We begin with a 92-residue minibinder, set against an SRPBCC family protein from Archangium.

The target sequence: MIDMKRDVVSTTDREIILTRVYNAPRERVFEVWTKPEHISRWWGPHGFNTVTESMDVRPGGTWKYVMKHAEYGEFDNLITYREVVRPERLVYSHGTSTEVEQFHVTVTFEDQGGKTRLTMHSVWPSAEAFEEVRKFGVEKGGNETLDRLTEHLARLA

The starting design: MSEELRELKRELARIAKRLRYAGSPFASAAINLFGFDFDASEVLEFVEMALRFLREGRLKLDPESRREVRRELERLRREIRRYMAEEEAERR

The two are predicted to dock like this:
């Protein structure tokens, strides 16, 4: 059965590729990914509020943020940017320090007739690493994040 | 969700934060667990995986911390199993 809910999932044994078409120019979509006043509003699962400690969007720079849940507490997070090509591409790593990568993500922003075709390509270091997190909703979490981006962009229009 | 399960999830959240600092490969899964309102069996699976990683030496913990985390995870596993058994017995 095919569900055409604006996403196409392609996987290998350690990769997830998610695709969306957003009704906004790519400069706008790139902006909401790279400005703390924006990304804090749509990032992460429901029930969490994101608070940015610092954000430096350049190769070698970091986004340090805290995800806060009223009942379950606070979770420090670190993203390290590897590539920043405005307005078309971001590459970043998730990890506990700038020298540790738990997985990395490539986000591309393609112009499509004034809209944006966004591709989010997540890669884990091994098939074992991917299998250990897959059952705990990482694909669903990625889709929810991209759905929340849709909602955020709609509020700006 | 019952208050008992909510308390068990709060206990797991404290342990999950510690596992994240110990280099857990499923650190993001802890956030998804609490964001997606997983049921007791899914919480139990997380605890079982954490215990397996601990047993296999895949977490960076000093010996005292390792004993403490193992003790807490084993206690939590027992409490979750008790909760699930009580919940099953009440279905009528």
């Amino acid at each position: 059965m095919i569900d055409m809910k604006r996403d196409v999932v392609s996987t290998t044994d350690r990769e997830i590729i998610l695709t969306r078409v957003y009704n906004a120019p790519r400069e706008r979509v790139f902006e909401v990914w790279t400005k703390p006043e924006h990304i804090s509003r749509w990032w992460g699962p429901h029930g969490f509020n994101t608070v940015t400690e610092s954000m430096d969007v350049r190769p070698g720079g970091t986004w340090k943020y805290v995800m806060k849940h009223a009942e379950y507490g606070e979770f420090d997070n670190l993203i390290t940017y590897r590539e920043v090509v405005r307005p078309e591409r971001l590459v970043y790593s998730h990890g506990t320090s700038t020298e540790v990568e738990q997985f990395h993500v490539t986000v591309t922003f393609e112009d499509q007739g004034g809209k944006t075709r966004l591709t989010m390509h997540s890669v884990w270091p091994s098939a074992e690493a991917f299998e250990e997190v897959r059952k705990f909703g990482v694909e669903k979490g990625g889709n929810e994040t991209l759905d929340r981006l849709t909602e955020h962009l709609a509020r700006l229009a | 969700m019952s208050e008992e399960l909510r308390e068990l999830k709060r206990e797991l959240a404290r342990i999950a934060k510690r596992l994240r600092y110990a280099g857990s490969p499923f650190a993001s899964a802890a956030i998804n667990l609490f964001g997606f309102d997983f049921d007791a069996s899914e919480v139990l699976e997380f605890v079982e995986m954490a215990l397996r990683f601990l047993r296999e030496g895949r977490l960076k913990l000093d010996p005292e911390s390792r004993r403490e985390v193992r003790r807490e995870l084993e206690r939590l596993r027992r409490e979750i199993r008790r909760y699930m058994a009580e919940e099953e017995a009440e279905r009528r």

Every structure here is computed, and every verdict on binding comes from a prediction rather than a measurement.

The binder meets the target with three helices. Helix 1 runs along the target's Glu71 and Tyr72, and its Arg20 reaches the target's Asp76 and Asn77. Helix 2 sets Ile31 and Phe34 into a hydrophobic patch formed by the target's Pro45, Phe48, Met67, Tyr72 and Phe75. Helix 3 and its neighbours gather around the target's Phe136, with salt bridges to Glu132 and Lys135 close by.

Each variant is built on the working design, the best so far, and compared with it. Its substitutions are carried forward only if it comes out ahead.

## Ala13Ile and Arg20Leu

We first try Ala13Ile with Arg20Leu, and predicted affinity is lower. Isoleucine extends position 13's contact from the target's Tyr72 to Phe75. Leucine, however, trades arginine's hydrogen bonds to the target's Asp76 backbone and Asn77 for contact with Thr96. Losing those bonds is a plausible cost, though either substitution could be responsible.

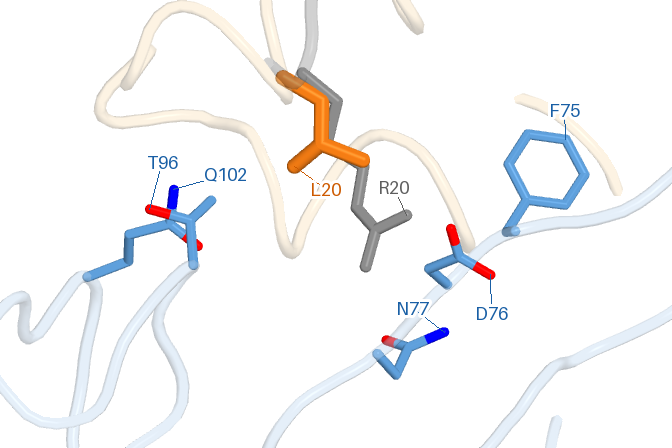
Arg20Leu near the target's Asp76, Asn77 and Thr96, with the old side chain gray, the new one orange and target residues blue. Dashes in these pictures mark polar contacts in a single prediction; the text follows the consensus of the predictions, so the two can differ.

## Ala29Met and Arg52Ser

Ala29Met with Arg52Ser leaves the prediction about level. In helix 2, methionine keeps alanine's contact with the target's Phe136 and adds Val133. In helix 3, serine gives up only a glancing contact with the target's Glu132. The extra hydrophobic contact brings no net gain in this pairing.

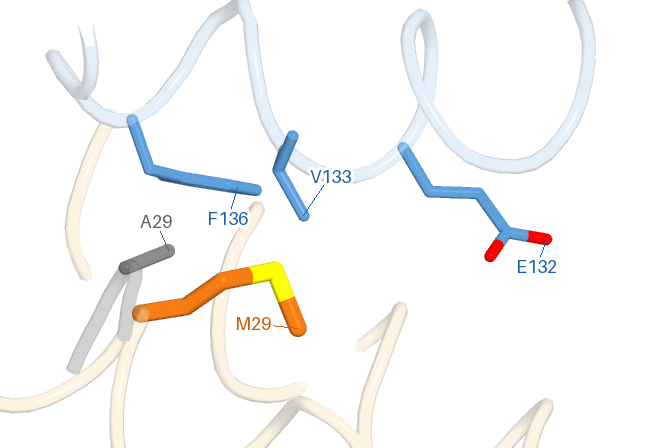
Ala29Met beside the target's Glu132, Val133 and Phe136.

## Phe53Leu

With Phe53Leu, the modelled interface improves. The phenylalanine in helix 3 rests against the target's Glu132, which leucine scarcely reaches. Elsewhere, the binder's Pro25 settles against the target's Gln102, Pro125 and Ala129, so the smaller side chain may let the binder seat differently. This becomes the working design.

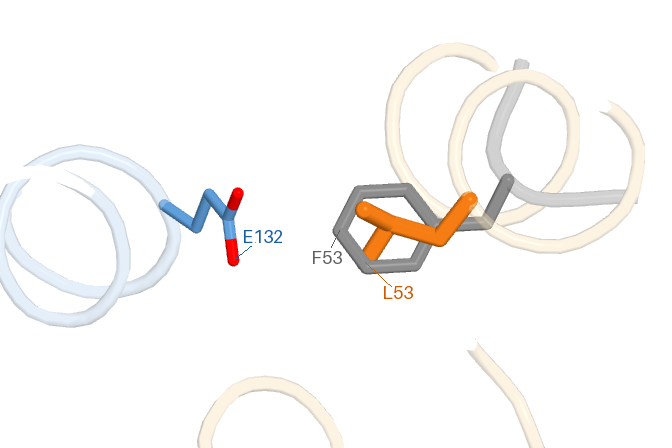
Phe53Leu beside the target's Glu132.

## Lys9Leu

Lys9Leu is a poorer predicted binder. Both side chains lie against the target's Tyr72, so that contact does not explain the result, but the binder's Pro25 loses its newly gained contacts. Lysine's flexible chain and charged tip may suit this spot in helix 1 better than a branched hydrocarbon.

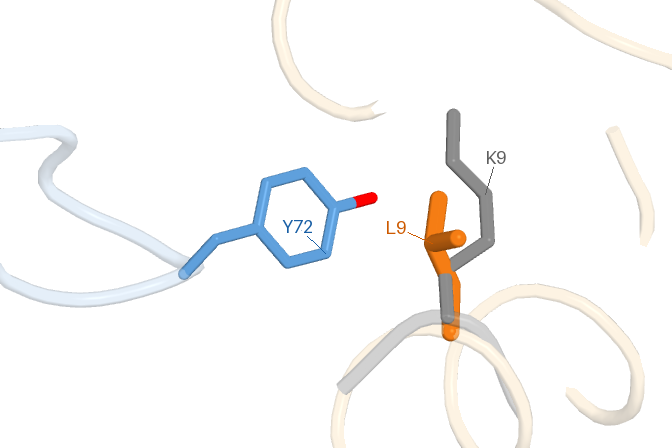
Lys9Leu against the target's Tyr72.

## Lys9Ile and Ala27Val

Lys9Ile together with Ala27Val comes out behind in the prediction. Isoleucine still meets the target's Tyr72, while valine merely brushes Phe75, Asp76 and Asn77 where alanine brushed Gln102. The binder's Lys17 and Arg20 both lose contacts, suggesting that helix 1 sits less well, but we cannot separate the two substitutions.

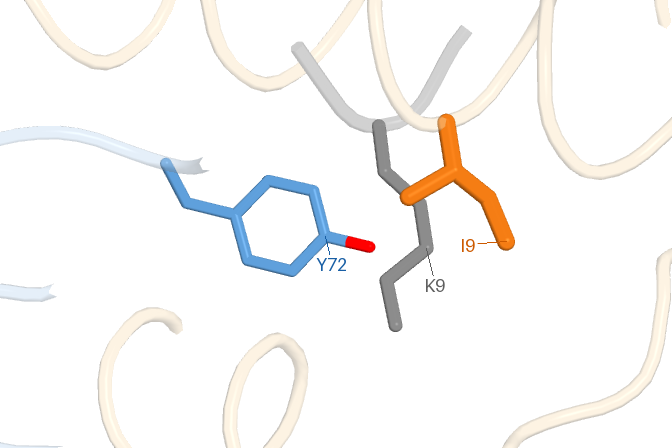
Lys9Ile against the target's Tyr72.

## Pro25Asn and Ala27Tyr

Next come Pro25Asn and Ala27Tyr, and predicted affinity is higher. Asn25 leaves proline's partners to touch the target's Val133 and hydrogen-bond to Glu132 through its own backbone, which has the NH that proline lacks. Where alanine made little contact, Tyr27 lays its ring against the target's Phe75 and hydrogen-bonds to the Asp76 backbone. Either or both may help, and both enter the working design.

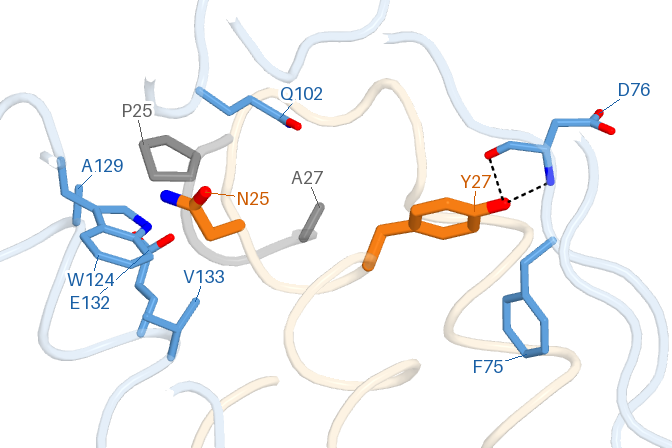
Pro25Asn and Ala27Tyr among the target's Phe75, Asp76, Glu132 and Val133.

## Ala13Gly and Lys17Leu

The modelled interface deteriorates with Ala13Gly and Lys17Leu. Glycine loses alanine's contact with the target's Tyr72 and tends to loosen a helix. Leucine keeps lysine's contact with the target's Phe75 but cannot hydrogen-bond to the Tyr72 backbone. Each removes something that seems to hold helix 1 in place.

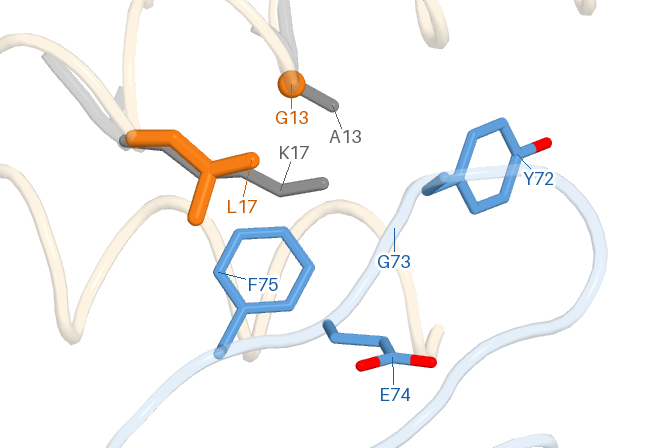
Lys17Leu and Ala13Gly along the target's Tyr72 to Phe75.

## Arg20Asn

Arg20Asn, on its own, is far inferior by the score. Arginine lies against the target's Asp76 and hydrogen-bonds to its backbone, whereas asparagine only grazes Asp76 and Thr96. The binder's Lys17 and Asn25 lose hydrogen bonds too. Being polar is apparently not enough here; arginine's reach, and probably its positive charge, seem to matter.

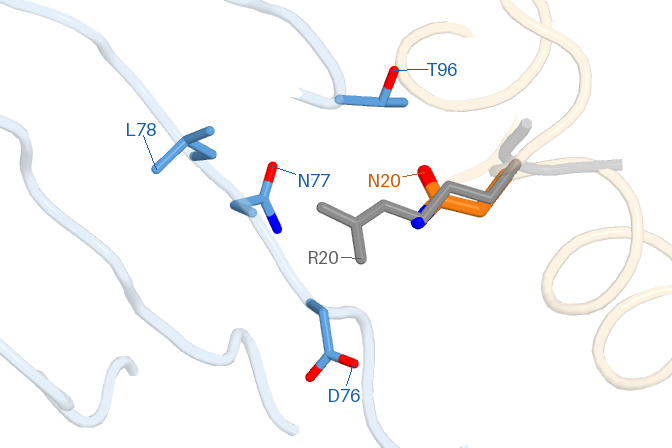
Arg20Asn near the target's Asp76 and Thr96.

## Lys17Phe and Arg58Asp

Lys17Phe with Arg58Asp gives much lower predicted affinity. Phenylalanine forfeits lysine's contacts with the target's Tyr72 backbone and Phe75, and hardly reaches Glu74. Aspartate loses arginine's salt bridge to the target's Glu132 and its hydrogen bond to the Glu128 backbone. It also puts a negative charge near an acidic surface, so both substitutions are plausible causes.

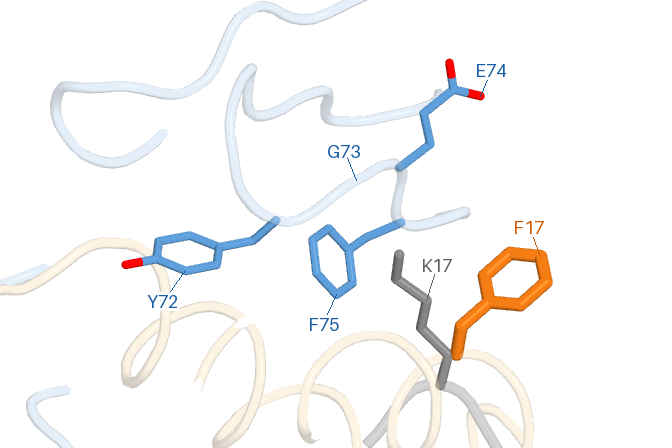
Lys17Phe near the target's Tyr72, Glu74 and Phe75.

## Phe38Met

Phe38Met makes no appreciable difference to the prediction. In the working design this loop phenylalanine touches the target's Tyr72, and methionine finds no lasting partner. We can infer that this particular contact contributes little.

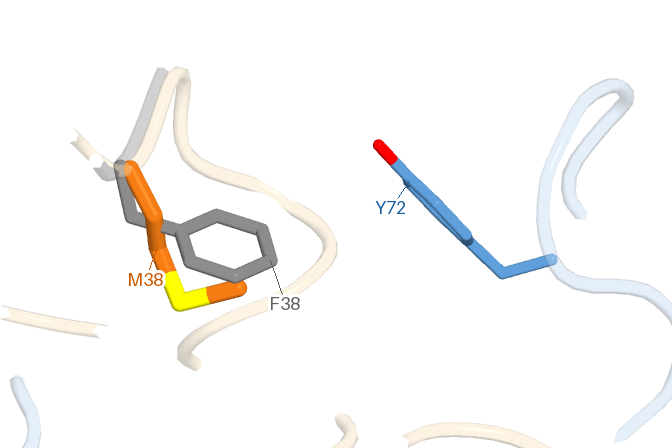
Phe38Met near the target's Tyr72.

## Asn32Gly and Met49Lys

Combining Asn32Gly and Met49Lys yields a poorer predicted binder. Glycine gives up asparagine's fit against the target's Gly137 and Val138. Lysine gains a salt bridge and a hydrogen bond with the target's Glu131, but loses methionine's contact with Phe136. The new polar bonds do not appear to repay the lost packing, or perhaps the cost of a glycine in helix 2.

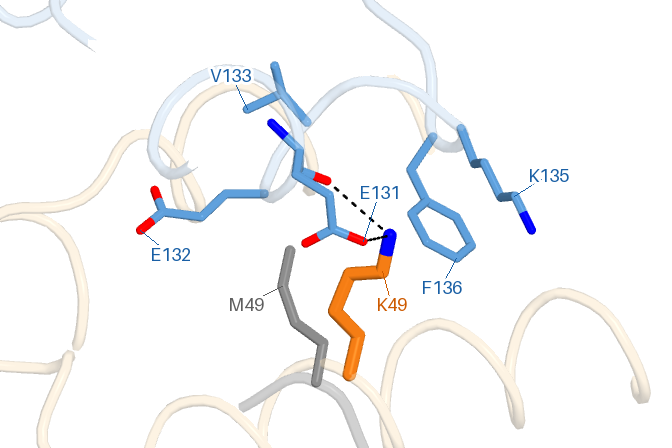
Met49Lys among the target's Glu131, Glu132 and Phe136.

## Asn25Asp and Tyr27Phe

With Asn25Asp and Tyr27Phe, the design falls far behind in the prediction. Aspartate leaves the target's Glu132 and Val133 for Gln102, possibly repelled by the glutamate. Phenylalanine lacks the hydroxyl to bond with the target's Asp76 backbone, and its ring also comes away from Phe75. These chemically modest substitutions undo both attachments, though we cannot divide the cost between them.

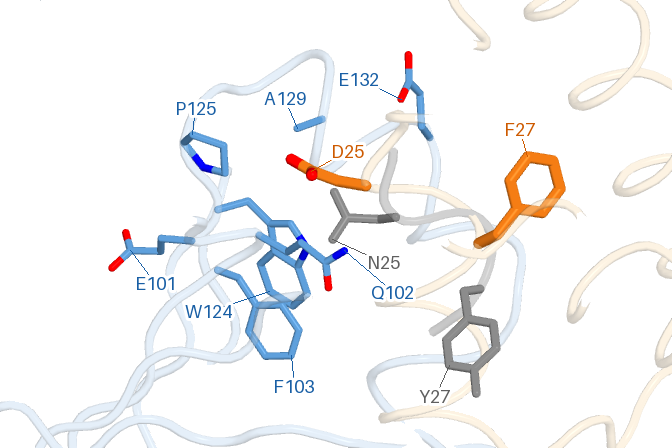
Asn25Asp and Tyr27Phe near the target's Gln102, Ala129 and Glu132.

## Ser28Asn

Predicted affinity holds about steady with Ser28Asn. Serine just skims the target's Val133, while asparagine hydrogen-bonds to Gln102, and the binder's Asn25 gains a bond to the target's Trp124. Such bonds may do little more than replace those the same groups would make with water.

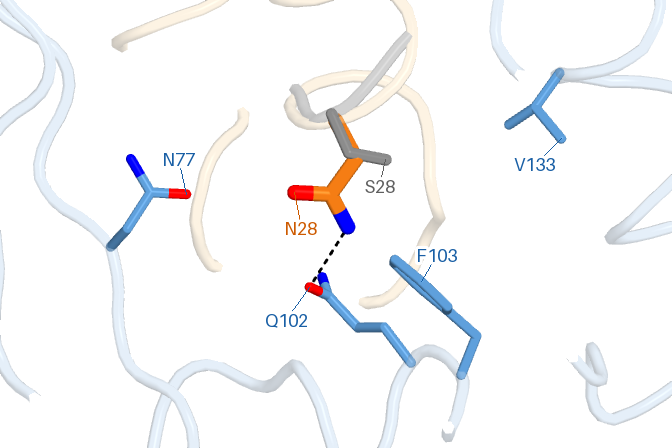
Ser28Asn near the target's Gln102 and Val133.

## Gly35Ser and Phe36Ala

Gly35Ser with Phe36Ala is roughly a tie by the score. Serine firms up glycine's faint contact with the target's Pro45 and Phe48. Alanine abandons the ring's broad contact with the target's Gly137, Lys140, Gly141 and Glu144, keeping only a trace at Lys140. Either the ring is dispensable or the serine makes up for it.

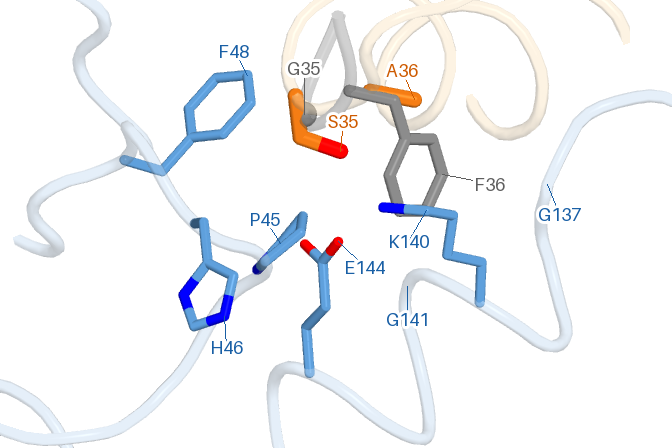
Gly35Ser and Phe36Ala near the target's Pro45, Phe48, Lys140 and Glu144.

## Ala13Leu and Phe46Tyr

When we make Ala13Leu and Phe46Tyr, the modelled interface deteriorates sharply. Leucine adds the target's Phe75 to alanine's Tyr72 contact, and tyrosine stays against Phe136. But the binder's Phe34 loses the target's Phe48 and Phe75, and Lys17 switches backbone partners. Leucine may crowd its neighbours, although the added hydroxyl at position 46 could also be costly.

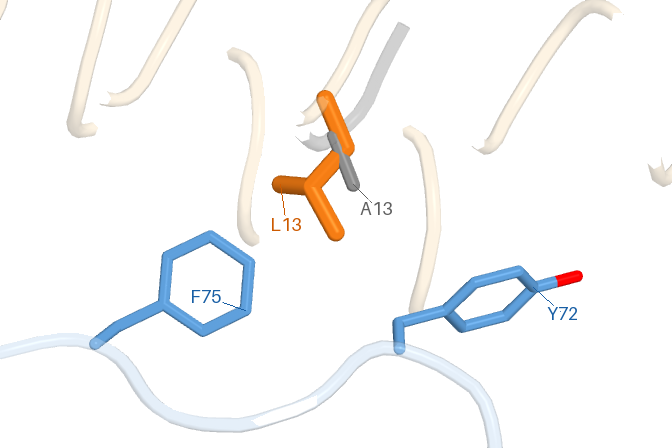
Ala13Leu against the target's Tyr72 and Phe75.

## Phe34Tyr and Leu53Tyr

Phe34Tyr with Leu53Tyr is an about equally good predicted binder. Tyr34 keeps the contacts with the target's Phe48, Tyr72 and Phe75 but loses a backbone hydrogen bond to His69. Tyr53 lies against the target's Glu132, as leucine does in the working design, and adds a hydrogen bond, while the binder's Arg58 loses its salt bridge there. Gains and losses may cancel.

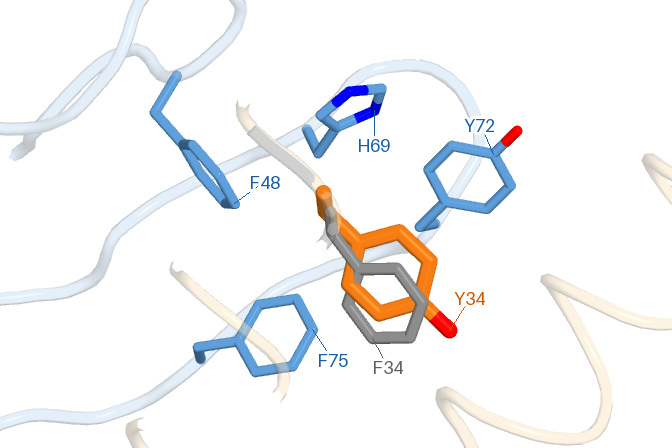
Phe34Tyr among the target's Phe48, His69, Tyr72 and Phe75.

## Arg6Tyr and Arg20Asn

For Arg6Tyr with Arg20Asn, predicted affinity is much lower. Tyrosine touches the target's Glu71 and Tyr72 but sacrifices the salt bridge to Glu71. Asparagine finds a hydrogen bond to the target's Gln102 in place of arginine's hold on Asp76. Since Arg20Asn alone is already very costly, we learn little about position 6.

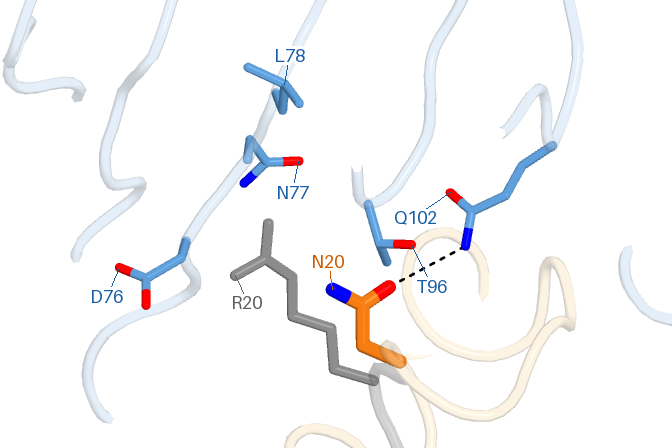
Arg20Asn near the target's Asp76 and Gln102.

## Phe36Thr and Leu53Tyr

Phe36Thr with Leu53Tyr comes out ahead in the prediction. Of the ring's target partners, threonine keeps only Lys140, and Tyr53 again hydrogen-bonds to the target's Glu132. The binder's Leu33 now touches the target's Phe136 and forms a backbone-to-backbone hydrogen bond with it, while Glu45 pairs with the target's Lys135. A smaller residue at 36 may let helix 2 draw closer, but neither substitution is tested alone. Both are kept.

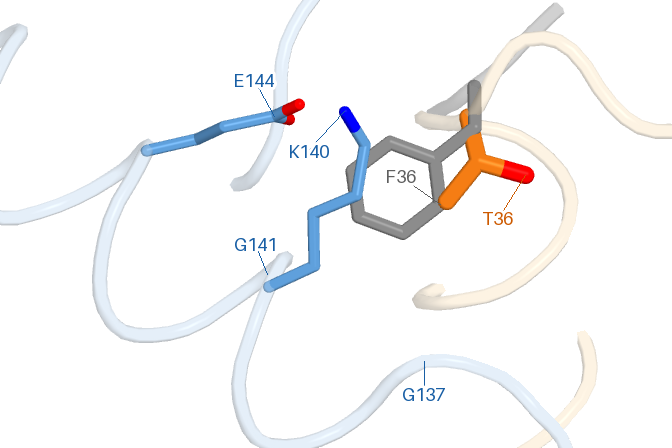
Phe36Thr beside the target's Gly137, Lys140, Gly141 and Glu144.

## What this target wants

That last variant is the best overall. It carries Pro25Asn, Ala27Tyr, Phe36Thr and, by way of leucine, Phe53Tyr. It is a far better predicted binder than the starting design, and its interface is modelled with confidence.

The final design: MSEELRELKRELARIAKRLRYAGSNFYSAAINLFGTDFDASEVLEFVEMALRYLREGRLKLDPESRREVRRELERLRREIRRYMAEEEAERR

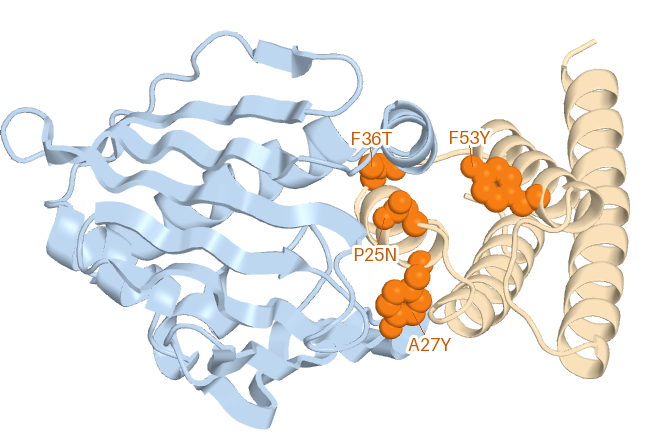
The final complex, with the target pale blue, the binder pale orange and side chains that differ from the start as orange spheres.

The predictions favor two hydrophobic anchors. The binder's Ile31 and Phe34 fill the patch around the target's Phe48 and Phe75, while Ala29, Leu33, Phe46 and Met49 surround the target's Phe136. That reading rests mostly on contacts, and Ile31 and Leu33 are never varied.

Around these anchors, they favor side chains that combine packing with a polar bond. The clearest case is the binder's Arg20, long and positive, at the target's Asp76. Paired substitutions also support Lys17 at the target's Tyr72 backbone, Tyr27 at Phe75 and Asp76, and neutral Asn25 and Tyr53 at Glu132. Basic residues at binder positions 6, 10 and 58 complement the target's Glu71 and Glu128. Binder positions 28 and 38 look tolerant, and 36 needs no ring.

The predictions argue against shortening Arg20 or putting branched hydrophobic residues at binder position 9. With less certainty, since these come in pairs, they disfavor replacing Ala13 or Lys17, placing glycine in the contacting helices, and facing the target's Glu128 and Glu132 with aspartate. Above all, they favor keeping the existing polar attachments over simply adding hydrophobic contact.